# Reading the interface between a nanobody and a DUF6314 protein

The starting design was a 121-residue nanobody modelled against a DUF6314 domain-containing protein from Dikarya. It lay with CDR3 across the target's strands and loops, and CDR1 beside a short helical segment. All structures and outcomes here were computed rather than measured.

Target sequence: MPHPNIPKIFTSLTRHPWTLLRILKSANPHDIQGPLHGTASFTSLPPSTTSTTSSPPKAESLNQTLYTETGTLPTTLGQNLQWKKSYIWRLSPTSNALSVWFVKVAEPDVADYLFHGMEFLDSSGRVHKGEDGVEGGEEEGEGDEEGYVSAPVPPEVSGETVVVTASGNHLCINDMYRTAYAFRIREEDGEVVSWASRHVVRGPKKDQDIVNYYSV

Starting nanobody: EVQLVESGGGLVKPGGSLRLSCAASGFNIQYWDNAWFRQAPGKEREFVSAINPAGSTKYVDSVKGRFTISRDNAKNSLYLQMNSLRAEDTAVYYCAAWLLLFRGEDILTYWGQGTLVTVSS

Predicted structure:
């Protein structure tokens, strides 16, 4: 199986805005539910220098993009209400490691702390990986209830495409989160033509399953 | 066009009563968490009372039994009935509405401009 071209995925995401469809399920009936519509885009930022946790610490220069999504809330909540959220995606040019970072409240184009890294799977995609390759601590199962998250199917696009998937590499400090990504890659030129993500949040005050579909 | 507009503040003697109103426009208050906060001169804004979409209410201990929060969904309005007022209740009272968006840390909040309540002999 060919290795995913992670730098190409990173740059391809910046080519144009994405139409966002978010499917939100929450166990709390007073939370937002149902389909939400919006747009997302990636804007290039200057590279950042960060220190590793190794001993001694090493500086690493990371390529960065500012991910921004905006969308319209359900009209039952009010007319023309919108949300906005940002994250910073980082690519290590030496290791091709891709990571997603929360932004600072006062400086929304400055990364604050790590949300998760991405661990890419083979190009055959999200097969339930439950077999010998699953590190979720359990064999393949029924998907969501078994402690790990299946990647969503990215929107269909005509032509020859292959889907690559990644899992969120969440640190143990915040075990409430599980994340999966799927990118649909056009075989002709290696560009991302659609993609999807899923975030499952389990905690004392939160129980949400959020699927995002991105298309042109 | 989202607005929260408080009214009903004024001067009242200790032991008296006032009813504050908060008219919401541009959104449907019944689907949001709603609250009253107050800020006395030189102090931090503090929580007074809240009501959620299900109608469950909360109160800070110092106002329990004296204040009652309510909501009229047809008028898109929030109320605070204040009885047995004390000098320590003197403050600017603000209504607020908020909605938990995604992942719990993403909170959309609207604030009113405030209405002054003065409790003085």
């Amino acid at each position: 199986m060919p290795h995913p071209n992670i730098p190409k995925i990173f740059t391809s995401l910046t080519r144009h805005p994405w139409t966002l469809l978010r499917i939100l399920k929450s166990a709390n009936p007073h939370d937002i539910q149902g389909p939400l519509h919006g747009t997302a885009s990636f804007t290039s930022l200057p590279p950042s220098t960060t220190s590793t946790t190794s001993s001694p610490p090493k500086a690493e220069s990371l390529n960065q993009t500012l991910y921004t999504e905006t969308g319209t809330l359900p009209t039952t909540l009010g007319q023309n209400l919108q949300w906005k959220k940002s994250y910073i995606w980082r690519l290590s040019p030496t290791s091709n490691a891709l990571s997603v970072w929360f932004v600072k409240v006062a400086e929304p184009d400055v990364a604050d702390y790590l949300f998760h890294g991405m661990e890419f799977l083979d190009s055959s995609g999200r097969v339930h990986k439950g077999e010998d390759g699953v590190e979720g601590g359990e064999e393949e199962g029924e998907g969501d209830e078994e402690g790990y998250v299946s990647a969503p199917v990215p929107p269909e696009v005509s032509g020859e495409t292959v889907v690559v998937t990644a899992s969120g590499n969440h640190l143990c400090i915040n075990d409430m989160y599980r994340t999966a990504y799927a990118f649909r890659i056009r075989e002709e030129d290696g560009e991302v033509v659609s993609w999807a993500s899923r975030h499952v949040v389990r905690g004392p005050k939160k129980d949400q399953d959020i699927v995002n579909y991105y298309s042109v | 066009e989202v607005q929260l507009v408080e009214s009903g503040g004024g001067l009242v003697k200790p032991g008296g009563s006032l009813r504050l109103s908060c008219a919401a426009s541009g959104f449907n208050i019944q689907y949001w968490d709603n609250a009253w906060f107050r800020q006395a001169p030189g102090k931090e804004r503090e929580f007074v009372s809240a009501i959620n979409p299900a109608g469950s209410t909360k109160y800070v201990d110092s106002v329990k039994g004296r204040f009652t929060i309510s909501r009229d969904n047809a008028k898109n309005s929030l109320y605070l009935q204040m009885n047995s007022l004390r000098a320590e209740d003197t403050a600017v009272y603000y209504c607020a509405a908020w909605l938990l968006l995604f992942r719990g840390e993403d909170i959309l909040t609207y604030w009113g401009q405030g209405t002054l309540v003065t409790v003085s002999s």

Residues are numbered sequentially along each chain, without an antibody numbering scheme. In the binder's CDR1, Asn28, Tyr31 and Trp32 gathered around target Thr76, Leu77 and Leu81, while Pro53 of CDR2 rested on target His30. In CDR3, Leu99, Leu101 and Phe102 met a largely hydrophobic surface, and Arg103 and Asp106 added polar contacts. Each design was made from, and compared with, the best one so far, called the template.

## CDR2 and the CDR3 loop

The first design combined P53E and R103K. Binder Pro53 had touched target His30, while Arg103 had lain against target Tyr177 and Val201, hydrogen-bonding to Tyr87, Tyr177 and, through its backbone, Gln208. For this variant, predicted binding deteriorated sharply. No reliable pose emerged, and the effects of the two edits could not be separated.

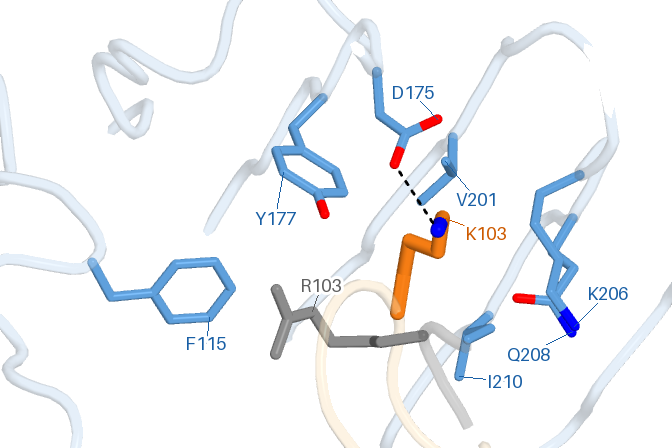
R103K with target Tyr177, Val201 and Gln208, showing the old side chain in gray, the new one in orange and target residues in blue. Throughout, dashed lines are the polar contacts of just the one model drawn; the text goes by what most predictions agree on, which may be fewer bonds.

Next, P53S was paired with F102L. Binder Pro53 had met target His30, and Phe102 had nestled among target Arg22, Leu24, Leu36 and Trp83. The pair was predicted to be highly detrimental to binding, and the nanobody could not be placed with confidence. Leucine may have filled the site less fully than an aromatic ring, although losing the rigid proline could also have mattered.

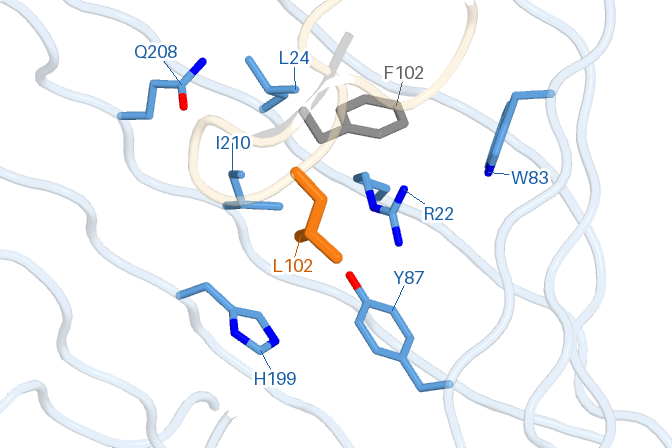
F102L among target Arg22, Leu24 and Trp83.

L108K changed a binder leucine that had only grazed target Leu73. Following this edit, the complex showed impaired binding in the prediction and had no dependable pose. So light a contact hardly explained the loss; perhaps the leucine helped support the CDR3 loop itself.

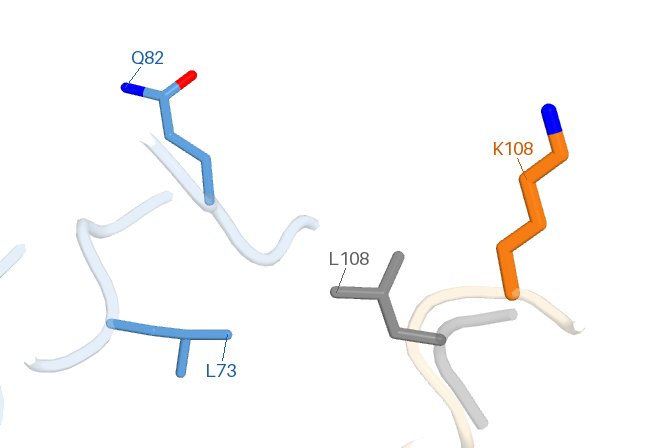
L108K near target Leu73 and Gln82.

L101F altered binder Leu101, which had sat against target Leu73. Under this edit, the modelled interface became much weaker, and its geometry was uncertain. Both side chains are hydrophobic, so the likely difficulty was fitting a larger, flat ring where a branched chain had been.

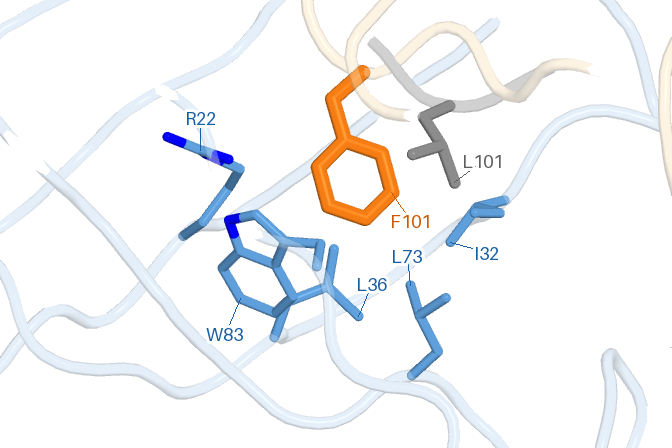
L101F beside target Ile32, Leu73 and Trp83.

G104E added a side chain at binder Gly104, which had brushed target Lys206 and Gln208. For this variant, predicted binding improved. The glutamate lay against target Asp175, Pro204, Lys205 and Lys206 and hydrogen-bonded to the backbone of Lys205. Binder Leu101 gained a backbone hydrogen bond to target Lys206, while binder Arg103 lost its bond to target Gln208. Engaging this lysine-bearing loop apparently outweighed the like charge of nearby target Asp175. G104E was carried into the template.

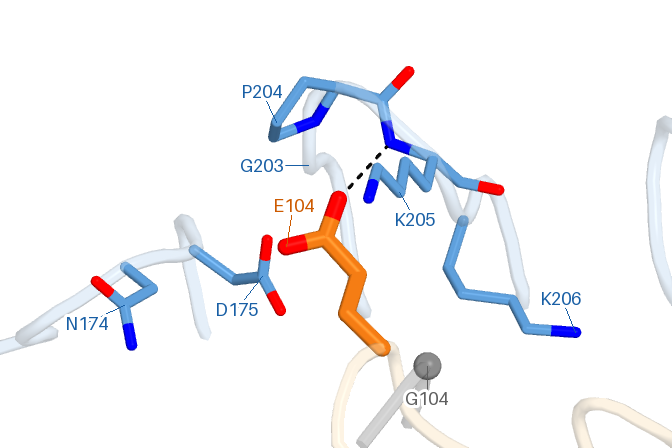
G104E with target Asp175, Pro204, Lys205 and Lys206.

## CDR1 and the target's helical segment

N28Q and W32L came together. Binder Asn28 had touched target Leu77 and hydrogen-bonded to the backbone at Thr76 and Leu77. Binder Trp32 had bonded to the backbone of target Leu77 and leaned on Leu81. These edits were predicted to be severely detrimental, leaving no trustworthy pose. Glutamine moves the amide outward and leucine lacks tryptophan's hydrogen-bond donor, so either might have loosened the hold on the target backbone.

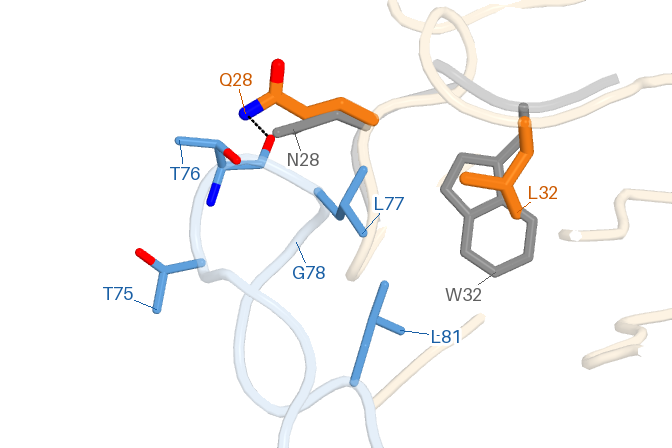
N28Q and W32L around target Thr76, Leu77 and Leu81.

N28L alone replaced the binder asparagine that had bonded to target Thr76 and Leu77. Following the edit, computed binding was impaired. Leucine only skimmed those residues, and the hydrogen bonds were gone. Although similar in size, it has no side-chain amide, which suggested that this position relied on polar contact with exposed backbone.

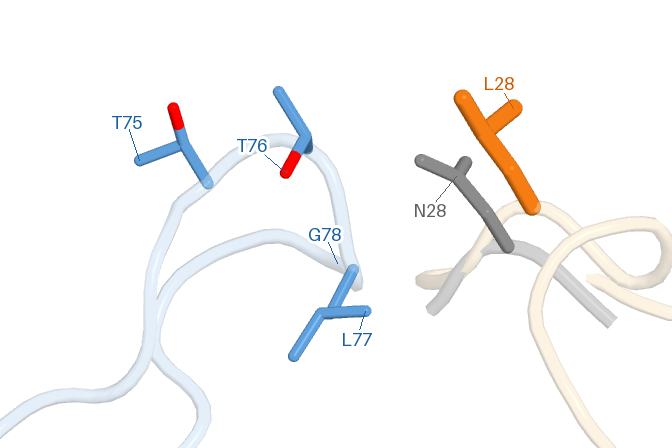
N28L beside target Thr76 and Leu77.

## Across the CDR3 and CDR1 contacts

R103P changed binder Arg103, which in this template had hydrogen-bonded to target Tyr87 and rested on Tyr177. Under this edit, the predicted interface became far weaker, with no settled arrangement. Proline restricts backbone angles and removes the backbone NH, so it may have prevented the loop from taking its bound shape.

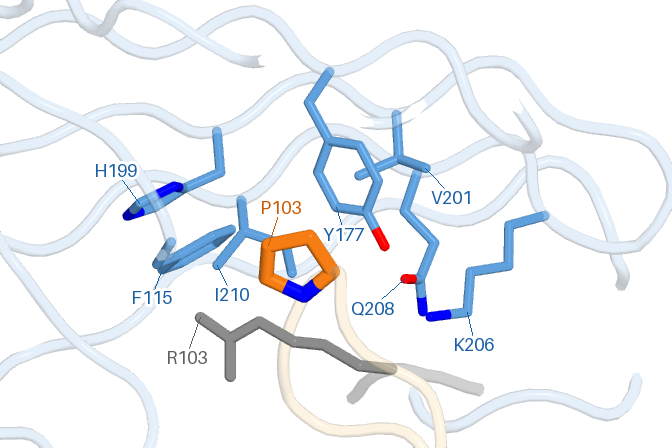
R103P near target Tyr177, Val201 and Gln208.

L101Q replaced binder Leu101, whose side chain had met target Leu73 and whose backbone had bonded to target Lys206. For this variant, expected binding deteriorated greatly, and no convincing pose was found. A polar amide was probably ill suited to the hydrophobic surface. Together with L101F, this pointed to a need for both leucine's shape and its nonpolar character.

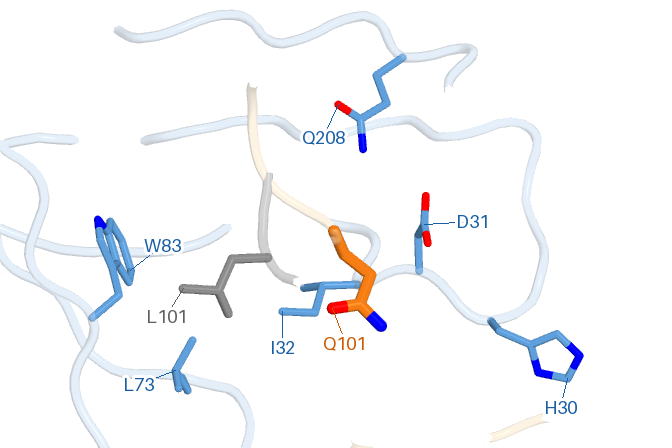
L101Q among target Ile32, Leu73 and Trp83.

Another design joined N28Q with L99T. Both original binder residues had contacted target Leu77, with Asn28 also bonding to the target backbone there and at Thr76. The combination was predicted to be very harmful to binding, and its placement was unreliable. The smaller, more polar threonine might have covered target Leu77 poorly, but its effect could not be told apart from the glutamine's.

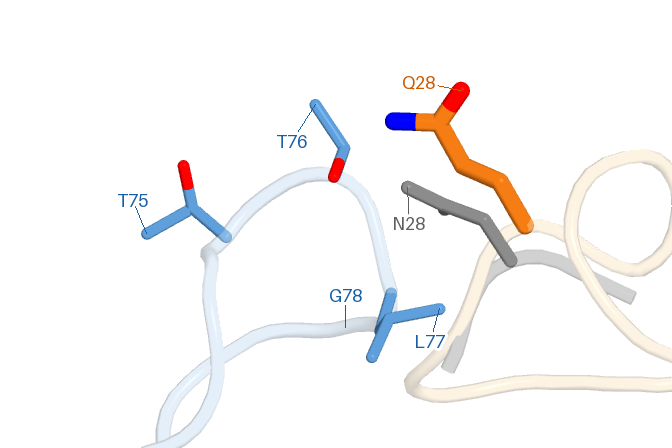
N28Q near target Thr76, Leu77 and Gly78.

L100I and Y110L changed binder Leu100, which had pressed against target Lys206, and binder Tyr110, which had just reached target Leu81. Following these edits, the modelled complex showed impaired binding. Neither new residue kept a steady target contact. The hydrogen bonds from binder Leu101 to target Lys206 and from binder Glu104 to target Lys205 also disappeared. Isoleucine branches close to the backbone and may have shifted the loop, though Y110L could have contributed.

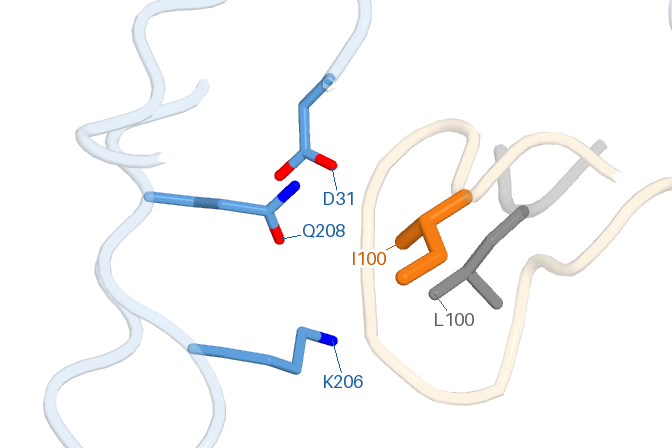
L100I with target Asp31, Lys206 and Gln208.

W32Y exchanged one aromatic residue for another where binder Trp32 had bonded to target Leu77 and touched Leu81. Under this edit, the computed interface became weaker. Tyrosine kept the hydrogen bond but lay on target Leu77 instead of Leu81. Binder Tyr31 also gained contact with target Leu77, while binder Glu104 lost its bond to target Lys205. Tryptophan's broader ring therefore seemed to offer something beyond a hydrogen-bond donor.

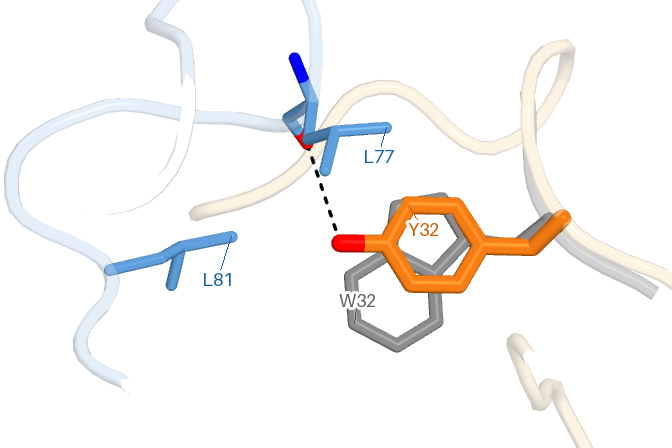
W32Y beside target Leu77 and Leu81.

N28E and F102P altered both loops. Binder Asn28 had bonded to target Thr76 and Leu77, and binder Phe102 had occupied the patch around target Leu24 and Trp83. For this variant, predicted binding fell steeply, with no credible pose. Glutamate cannot normally donate a side-chain hydrogen bond, and proline offers little of phenylalanine's surface, so either edit could have been responsible.

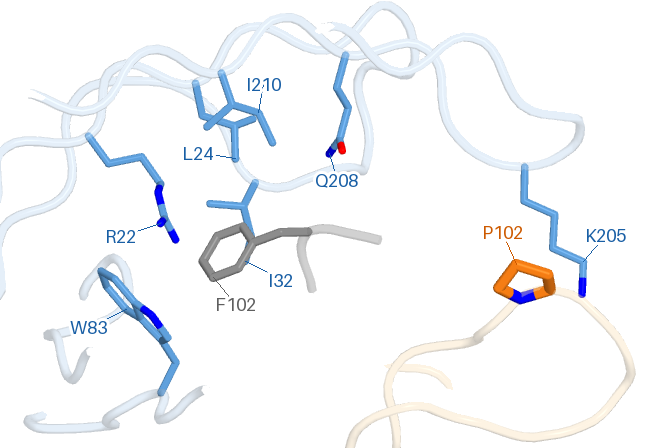
F102P laid onto the earlier design's pose, with target Arg22, Leu24 and Trp83.

F102L was then combined with E104D. Binder Phe102 had contacted target Arg22, Leu24, Leu36 and Trp83, while binder Glu104 had reached target Asp175 and the loop from Pro204 to Lys206. The pair was predicted to be strongly detrimental, and the pose was left in doubt. Each edit kept the general chemistry but reduced the side chain, suggesting that reach mattered at one or both positions.

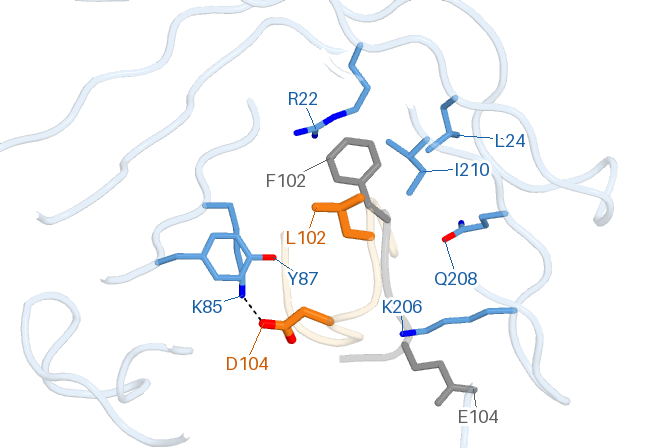
F102L and E104D with target Arg22, Leu24, Lys206 and Gln208.

F27W enlarged binder Phe27, which had made only glancing contact with target Leu77, Gly78 and Leu81. Following this edit, the complex was predicted to bind less well. Tryptophan still merely brushed target Leu77 and Gly78 and no longer reached Leu81. These small contact changes did not clearly explain the decline.

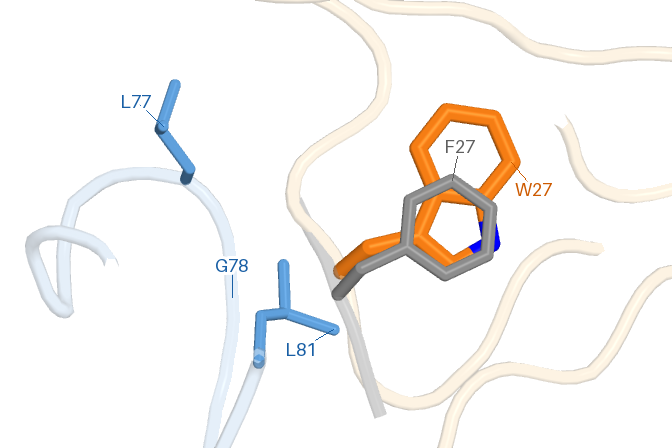
F27W near target Leu77, Gly78 and Leu81.

## The middle and flank of CDR3

R103G removed the binder side chain that had bonded to target Tyr87 and lain against Tyr177. Under this edit, the predicted interface became stronger. The backbones of binder Gly103 and Leu101 both gained hydrogen bonds to target Gln208. Glycine's small size and flexibility probably let the loop settle against the target, a reading consistent with the opposite result for proline. R103G joined G104E in the template.

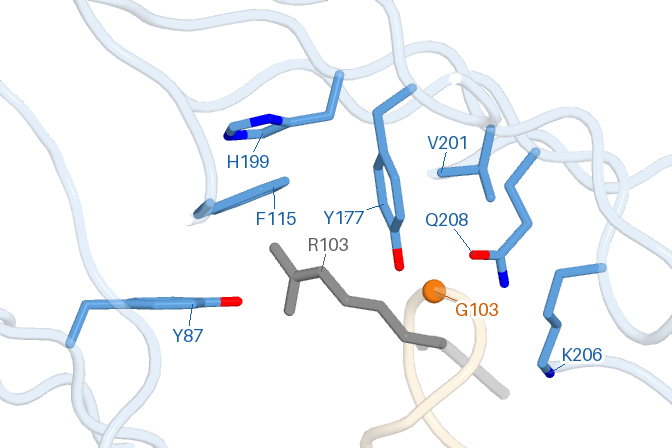
R103G with target Tyr87, Tyr177 and Gln208.

F102P was applied alone, replacing the binder ring that had sat among target Arg22, Leu24, Leu36 and Trp83. For this variant, modelled binding deteriorated drastically, and no pose could be trusted. The edit was thus damaging without N28E, probably because it removed broad aromatic contact and constrained the backbone.

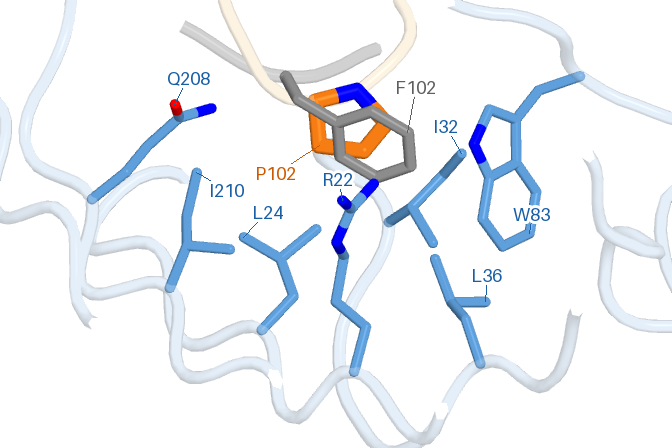
F102P among target Arg22, Leu24, Leu36 and Trp83.

I107R and T109F changed binder Ile107 and Thr109, neither of which had been in steady contact with the target. Together they were predicted to be beneficial for binding. The new side chains made no lasting target contact either. Elsewhere, binder Tyr31 gained contact with target Leu77, and binder Leu100 lost contact with target Lys205. The contacts did not explain the gain, and neither edit could be credited alone, though an indirect effect on loop shape was possible. Both were kept.

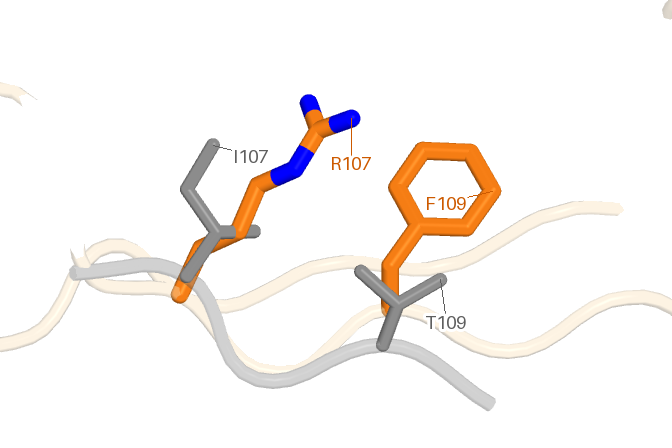
I107R and T109F, with no target residue close enough to be drawn.

## The interface as a whole

The best design carried R103G, G104E, I107R and T109F. Its predicted binding ranked far above that of the start, and its interface was modelled with moderate confidence.

Final nanobody: EVQLVESGGGLVKPGGSLRLSCAASGFNIQYWDNAWFRQAPGKEREFVSAINPAGSTKYVDSVKGRFTISRDNAKNSLYLQMNSLRAEDTAVYYCAAWLLLFGEEDRLFYWGQGTLVTVSS

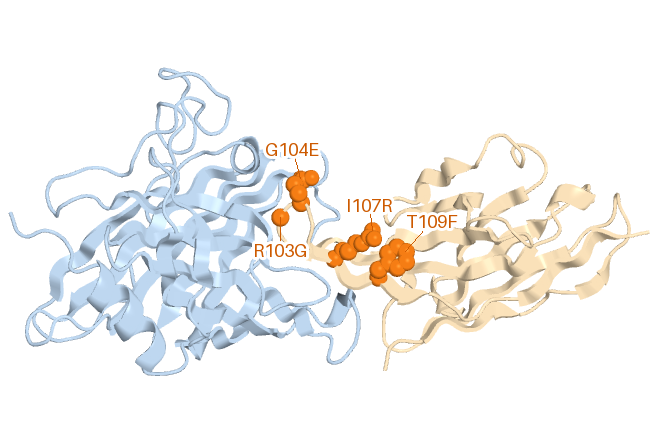
The whole final complex, with the target in pale blue, the binder in pale orange and side chains that differ from the start as orange spheres.

The predictions favored a closely fitted hydrophobic centre in CDR3, with aromatic Phe102 against target Arg22, Leu24, Leu36 and Trp83, and aliphatic Leu101 against target Leu73. Beside it, they preferred glycine at binder position 103, where the backbone bonded to target Gln208, and glutamate at 104, which reached the backbone of target Lys205 and Lys206. In CDR1, they favored the short amide of Asn28 and the broad ring of Trp32, both hydrogen-bonding to the target backbone around Leu77. Arginine at binder position 107 and phenylalanine at 109 were supported only as a pair, and the case for keeping Leu99 and Leu100 likewise rested on combined edits.

The binder changes to avoid, by these predictions, were proline at 102 or 103, a bulkier or polar residue at 101, leucine at 28 and a smaller ring at 32. Even the lightly touching Phe27 and Leu108 fared better than their replacements, so sparse contact did not mean that a position was free to change.